# Side-chain replacements in an antibody against a Methylotenera carrier domain

The starting design is an antibody Fv that sits over the end of a helix and the following loop in its target, a carrier domain-containing protein from Methylotenera sp. All structures and binding changes described here are computed predictions, not experimental observations.

Target sequence: MGLDIIEFVMAAEKEFGLQLPDNEVSFITTVGEFTNLIHQKLLAKYGLTPCPSNDAVFDKIKALLVKEQGLSASEIQRTSRFVQDLQMD

Starting design: VH: QVQLVQSGAEVKKPGASVKVSCKASGYTFGISSTSWVRQAPGQGIEWMGWIFTDNGLTNYAQKVQGRVTMTTDRSTSTAYMDLRSLRSDDTAVYYCARETETYDYSSGTYKYEEVWGQGTTVTVSS VL: DVVMTQSPLSLPVTLGQPASISCRSSQSAKEFLRDIAKNWFQQRPGQSPRRLIYKLSNRDSGVPDRFSGSGSGTDFTLKISRVEAEDVGFYYCMQTQEPPRTFGGGTKVEIK

Predicted complex (target, then binder):
């Protein structure tokens, strides 16, 4: 993984209070896939409440990408690929 | 409305196992999980763990980790809690509780509902 | 484990009057869970527990609007605006901010 992606994953670990091992993240290419991983880990750790919905997790991930990587919210979709579409390396 | 009916009371000796069932009636959409808690005589409520209905994902309290297995049978809408290596301090009323998350299209928000079983008394004595 | 401390342990109330129960958690929640990992349960005599409030202030299905939850940080409160005879029983706070989920020790509400 490139430095931008490593820094983003570390920011997400801090934001959500999760551990994201390299073997679980290395196959993820889109924002939607990452959202689903985070949501699944939050459900597994905290349960249905207080866990945010998948949509709410996506919104938080989008906000984190805007804040940490300087992206515009309009360019971030669930189908956006971190490397090819968002230019993260 | 969902109702939860638990299996009947059990009397066990130390070292035995108990399997408590929790059958849901009624239909629900959305994501659901079943939690298990227990309440020792004259005491408060202790959380034991949960299981998600669709994927079988579990989370167990450390105090019972290694002795508990939670499962679901989707064909009968029944959740199970199997507690092994029973001790006298496992004597309690065991409750299941089912939580459901549903999307409410009229409000555009998620709605949460939790229902409880009637309880199953498990007595562990020599 | 997160320890949930309730007060008072016993709360004699007059019908029609307000009641308030406090709960304190032994540690702060992570920022994304801050105040929404707070819950309240009722257990009437001889009955199963019932969730009243989830995510700090949301009433569960079928819970009367005389019940409300509020708070911030480590402190949160259940209020009953006008106590009714059916409100007798035990009340428990519960946290979902850090596994394992833990309940407070309970508050007995009774009519004086």

Numbering runs sequentially along each chain, not by an antibody scheme. Heavy-chain Ile31, Phe52, Glu99 and Glu101 surround target Leu48, while heavy-chain Glu99 and light-chain Arg51 hydrogen-bond to target Thr49. The light chain gathers around target Pro50 and rests its Phe32 against target Phe16, Leu42 and Tyr46.

Each candidate is made from, and compared with, the best design so far, called the template.

## Heavy-chain Ser107→Thr

Ser107, in CDR-H3, has no lasting contact with the target. Predicted affinity is about the same with threonine, which also stays clear of it. The template is kept.

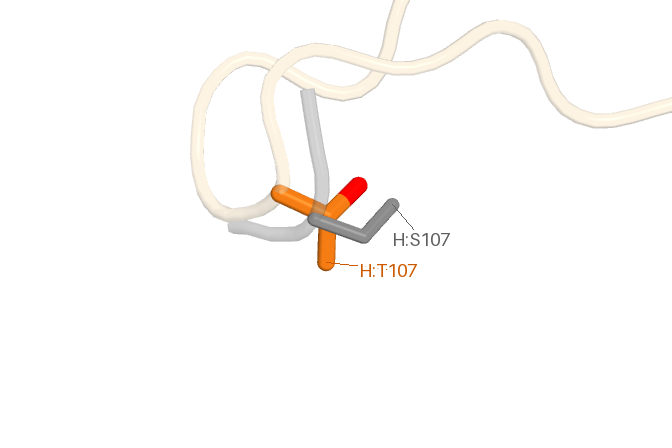
Heavy-chain Ser107→Thr, old side chain gray and new orange, with no target residue (blue in close-ups) near enough to draw. The close-ups each come from a single predicted structure, whose polar contacts are dashed; the text counts only contacts that most of the models share.

## Heavy-chain Phe52→Ala / light-chain Phe32→Trp / Ile36→Leu

Phe52, in CDR-H2, covers target Leu43, Gly47 and Leu48. In CDR-L1, Phe32 occupies its hydrophobic patch and Ile36 meets target Pro50. The candidate is predicted to bind about as well, so the template stays.

Ala52 loses contact, while Leu36 keeps target Pro50. Trp32 holds the patch, reaches target Pro52 and hydrogen-bonds to the backbone of target Glu15. Gains and losses may cancel.

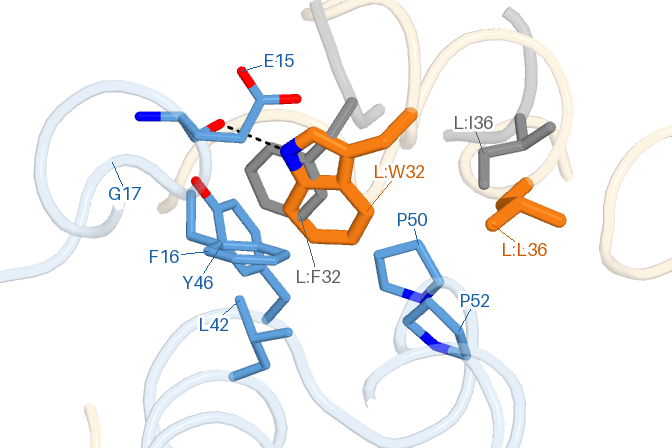
Light-chain Phe32→Trp / Ile36→Leu beside target Glu15, Phe16, Leu42, Tyr46, Pro50 and Pro52.

## Light-chain Tyr54→Thr / Lys55→Pro / Thr96→Ile

Framework Tyr54 grazes target Thr49, Lys55 in CDR-L2 lies against target Thr49 and Pro50, and Thr96 in CDR-L3 meets that same proline. This is a poorer predicted binder and is set aside.

Thr54 makes no lasting contact and Pro55 retains only target Thr49, which heavy-chain Glu99 stops resting against. Ile96 and light-chain Arg34 gain contacts, but proline's restricted backbone may distort CDR-L2. No replacement can be blamed individually.

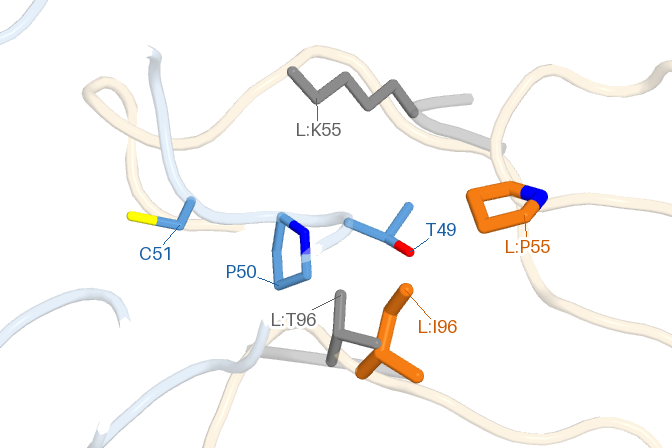
Light-chain Thr96→Ile / Lys55→Pro beside target Thr49, Pro50 and Cys51.

## Light-chain Lys30→His

Lys30, in CDR-L1, leans on target Gly17. The replacement is predicted to boost binding, and this candidate becomes the template.

His30 touches the same glycine, where a compact ring may settle better than a long, flexible lysine. Elsewhere, heavy-chain Tyr110 gains a hydrogen bond to target Asp55, while heavy-chain Tyr112 and light-chain Pro99 lose some contact, so the benefit could be indirect.

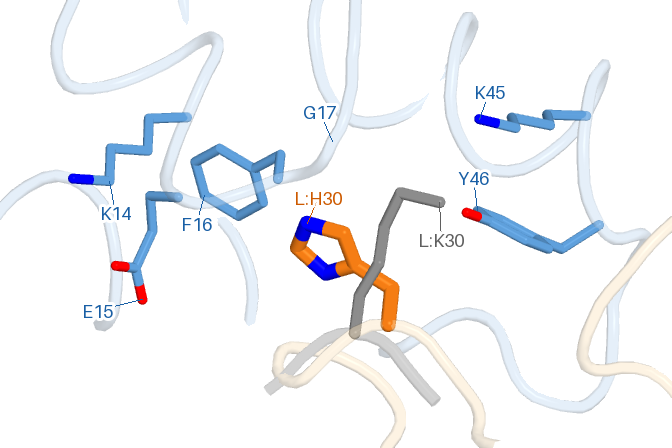
Light-chain Lys30→His beside target Gly17 and nearby Lys14, Glu15 and Phe16.

## Heavy-chain Ser107→Thr, alongside light-chain His30

Ser107 is still out of contact in the new template. Predicted binding is essentially unchanged, and threonine, which finds no partner either, is not adopted.

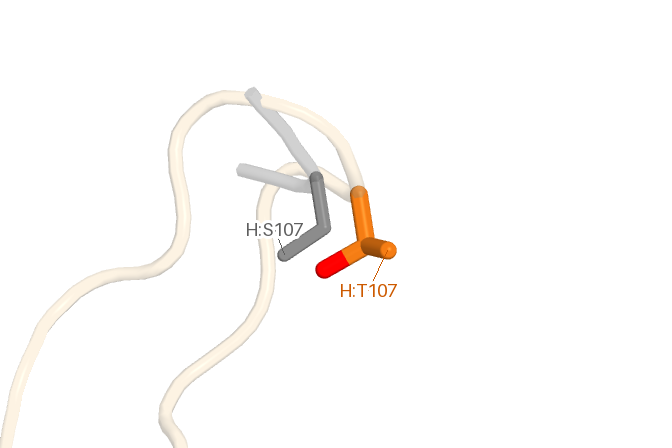
Heavy-chain Ser107→Thr, with no target residue close enough to show.

## Heavy-chain Ile31→Met / Glu101→Gln / light-chain Leu33→Tyr

Ile31 in CDR-H1 touches target Leu48, and Glu101 in CDR-H3 touches target Leu48 and Ser53. Leu33 in CDR-L1 spans target Tyr46 and Pro50. Predicted affinity is far lower, and the template stands.

Met31 adds target Leu43, Gln101 lets go of target Ser53, and Tyr33 trades target Pro50 for Leu42. Light-chain Lys55 also loses a hydrogen bond to the backbone of target Cys51. The bulkier tyrosine may displace the target loop, though its effect is not isolated.

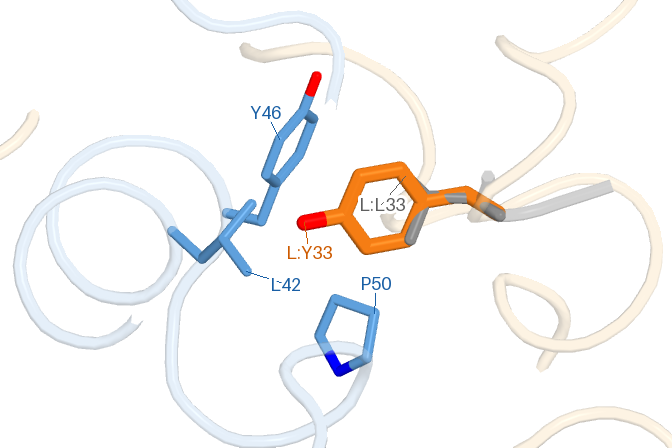
Light-chain Leu33→Tyr beside target Leu42, Tyr46 and Pro50.

## Heavy-chain Ile31→Leu / Tyr110→Asn / light-chain Pro99→Asn

Ile31 rests on target Leu48, Tyr110 in CDR-H3 engages target Ser53 and Asp55, and Pro99 in CDR-L3 brushes target Lys45. The result is a comparable predicted binder and is not carried forward.

Leu31 adds target Leu43, Asn110 gives up target Asp55, and Asn99 remains peripheral. Contacts gained by heavy-chain Tyr112 and light-chain Arg51 with target Thr49 may help offset the lost tyrosine.

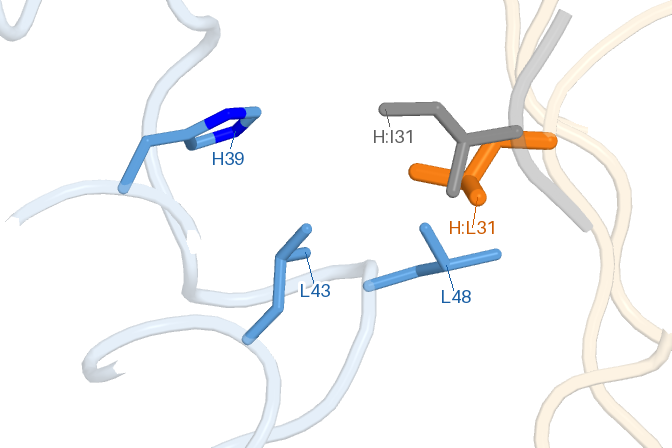
Heavy-chain Ile31→Leu beside target His39, Leu43 and Leu48.

## Light-chain Lys55→Met

Lys55 lies along target Thr49 and Pro50 and hydrogen-bonds to the backbone of target Cys51. Predicted affinity holds roughly level, leaving the template in place.

Methionine keeps the packing without the hydrogen bond, and target Thr49 gains contacts elsewhere. This suggests that lysine's hydrocarbon stretch is useful here and its charge dispensable.

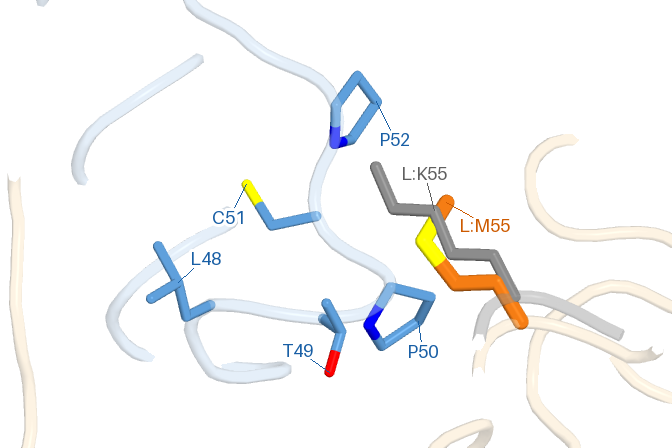
Light-chain Lys55→Met beside the target loop from Leu48 to Pro52.

## Light-chain Phe32→Pro / Thr96→Ile / Arg101→Lys

Phe32 now nestles among target Phe16, Leu42, Pro52 and Lys60. In CDR-L3, Thr96 meets target Pro50 and Arg101 hydrogen-bonds to the backbone of target Tyr46. The candidate is predicted to bind far more weakly and is dropped.

Ile96 keeps target Pro50, but Pro32 and Lys101 only graze target Tyr46. Losing the aromatic ring and the arginine's hydrogen bond probably outweighs a new salt bridge between light-chain Glu31 and target Lys45.

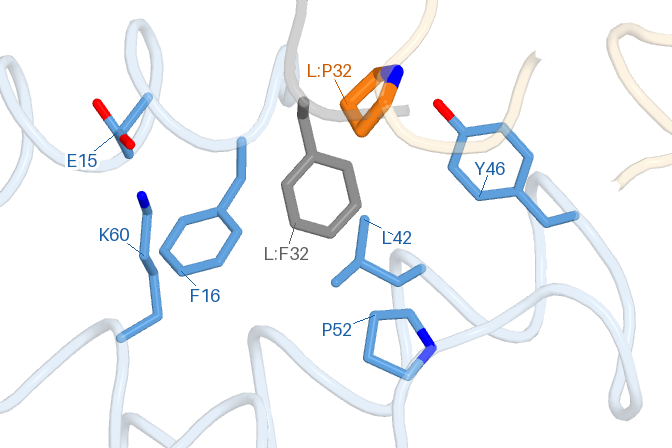
Light-chain Phe32→Pro beside target Phe16, Leu42, Tyr46, Pro52 and Lys60.

## Light-chain Pro99→Val

Pro99 makes only glancing contact with target Lys45. With valine the design is predicted to bind more tightly, and it becomes the template.

Val99 is just as peripheral, so its own contacts do not explain the gain. A small shift in pose may contribute: heavy-chain Glu99 adds a hydrogen bond to the backbone of target Thr49, while light-chain Leu33 leaves target Pro50.

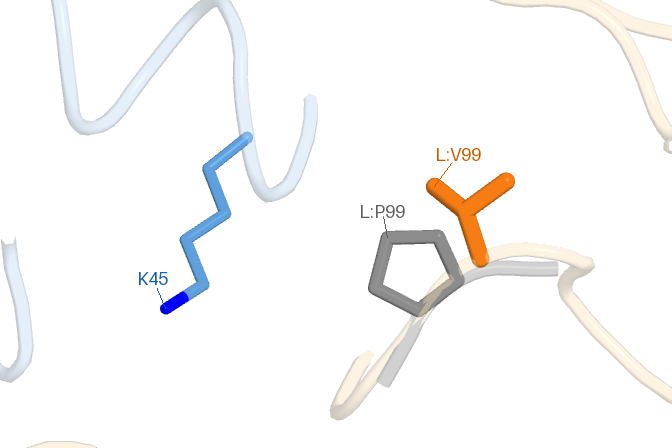
Light-chain Pro99→Val beside target Lys45.

## Heavy-chain Glu99→Leu / light-chain Phe32→Arg / Lys55→Ala

Glu99, in CDR-H3, touches target Leu48 and hydrogen-bonds to target Thr49. Phe32 fills its patch, and Lys55 follows target Thr49 through Cys51. Together these replacements are predicted to diminish binding greatly, so the template is retained.

The complex cannot be modelled reliably, leaving the new contacts unknown. Leucine's side chain cannot hydrogen-bond, and arginine would bring positive charge to a largely hydrophobic patch beside target Lys60; either could contribute.

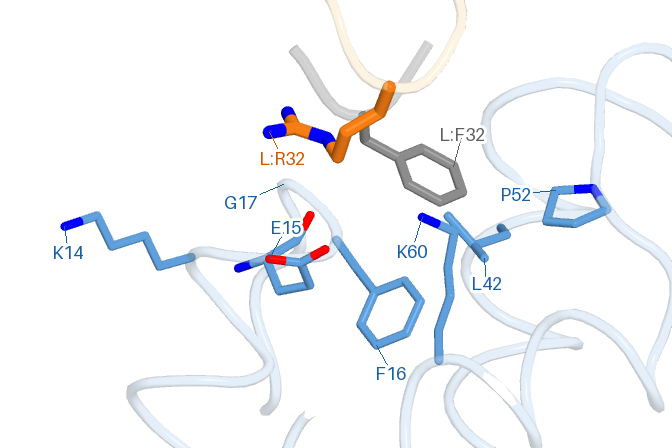
Light-chain Phe32→Arg with target Phe16, Leu42, Pro52 and Lys60.

## Heavy-chain Leu57→Ile / Glu99→Asp / light-chain Ile36→Asp

Leu57, in CDR-H2, touches target Ala44, Glu99 engages target Leu48 and Thr49, and Ile36 now only skims target Pro50. Predicted affinity is higher, and all three replacements enter the template.

Ile57 and Asp36 behave much like their predecessors. Asp99 keeps target Leu48 and a hydrogen bond to target Thr49, though not the one to its backbone. The shorter acid may let neighbors close in: heavy-chain Tyr112 reaches target Leu48, and light-chain Tyr54 and Leu33 reach target Thr49 and Pro50, respectively. The credit cannot be assigned to any one replacement.

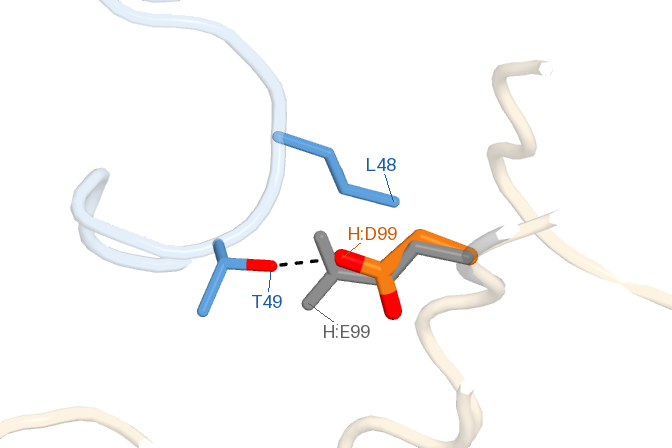
Heavy-chain Glu99→Asp beside target Leu48 and Thr49.

## Heavy-chain Thr102→Ile

Thr102, in CDR-H3, has no persistent partner on the target. The candidate is predicted to bind about equally well and is not kept. Isoleucine finds no target surface to bury itself against.

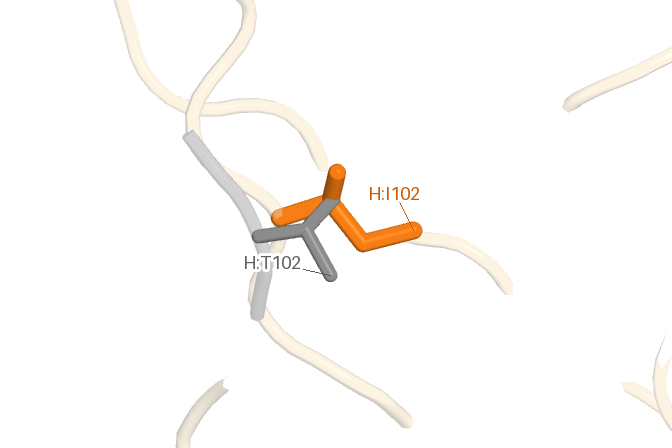
Heavy-chain Thr102→Ile, with no target residue within drawing distance.

## Heavy-chain Phe52→Thr

Phe52 still covers target Leu43, Gly47 and Leu48. This candidate is predicted to bind worse, and the template keeps phenylalanine.

Threonine loses those contacts, presumably because it is too short. Alanine lost them earlier at no net cost, which suggests that its accompanying replacements compensated.

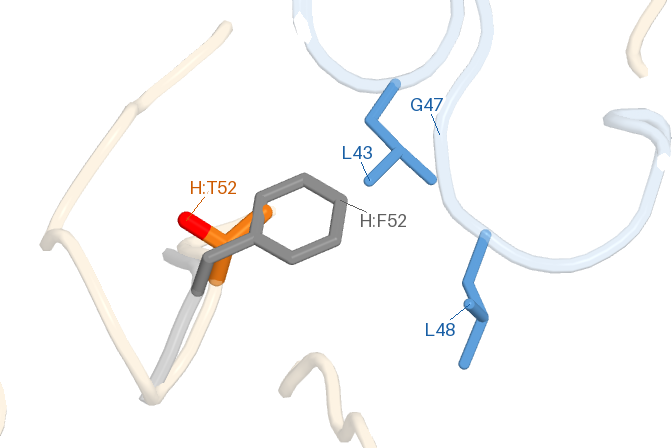
Heavy-chain Phe52→Thr beside target Leu43, Gly47 and Leu48.

## Heavy-chain Ser107→Thr, alongside heavy-chain Asp99

Ser107 remains away from the target in this template. Predicted affinity again hardly moves, and serine stays. Threonine's extra methyl group brings no lasting target contact.

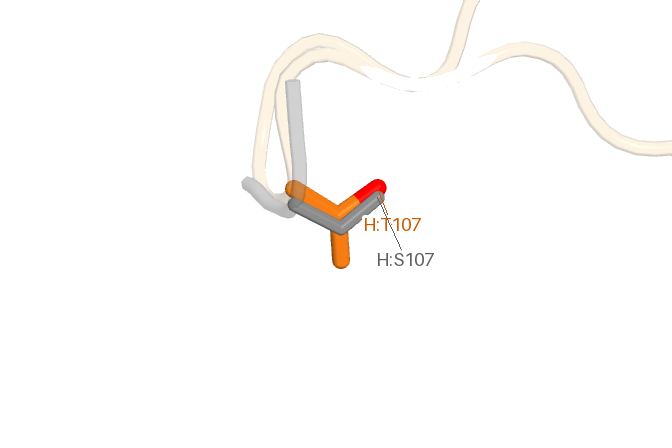
Heavy-chain Ser107→Thr, with no target residue near enough to appear.

## Light-chain Arg34→Lys

Arg34, in CDR-L1, has no stable hold on the target. Lysine gives a similar predicted binder, so the template is unchanged. It preserves the charge and likewise stays out of contact.

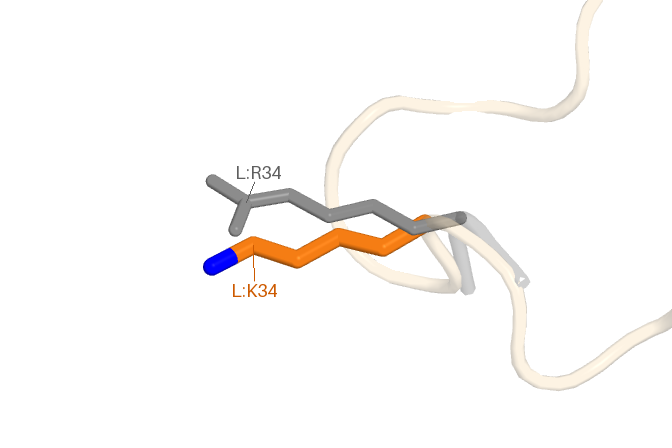
Light-chain Arg34→Lys, with no target residue close enough to draw.

## The final design and what the target wants

The best design carries heavy-chain Leu57→Ile / Glu99→Asp and light-chain Lys30→His / Ile36→Asp / Pro99→Val. It is predicted to bind far better than the start, and its interface is modelled with confidence.

Final design: VH: QVQLVQSGAEVKKPGASVKVSCKASGYTFGISSTSWVRQAPGQGIEWMGWIFTDNGITNYAQKVQGRVTMTTDRSTSTAYMDLRSLRSDDTAVYYCARDTETYDYSSGTYKYEEVWGQGTTVTVSS VL: DVVMTQSPLSLPVTLGQPASISCRSSQSAHEFLRDDAKNWFQQRPGQSPRRLIYKLSNRDSGVPDRFSGSGSGTDFTLKISRVEAEDVGFYYCMQTQEVPRTFGGGTKVEIK

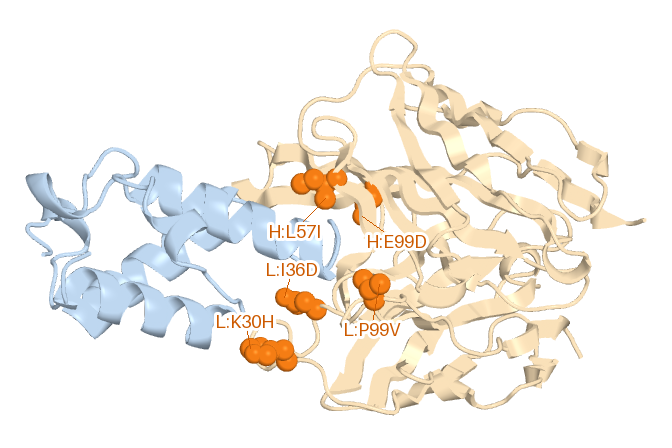
The whole final complex, target pale blue and binder pale orange, with side chains that differ from the start as orange spheres.

The predictions favor a binder that encloses the target loop from Gly47 to Pro52. Heavy-chain position 52 suits an aromatic ring over target Leu43 and Leu48, supported by an aliphatic residue at heavy-chain 31. Light-chain 32 suits another aromatic against target Phe16 and Leu42, while light-chain Leu33 and a long side chain at light-chain 55 cover target Pro50.

The favored polar partners are an acid at heavy-chain 99 and light-chain Arg51 for target Thr49, plus light-chain Arg101 for the backbone of target Tyr46. At the rim, light-chain His30 and Val99 each raise predicted affinity, possibly indirectly.

The predictions argue against shrinking either aromatic without compensation. With less certainty, because they were tried only in combinations, they also disfavor leucine at heavy-chain 99 and, in the light chain, proline or arginine at 32, tyrosine at 33, proline or alanine at 55 and isoleucine at 96. The replacements tried away from the interface, at heavy-chain 102 and 107 and light-chain 34, offer no predicted gain.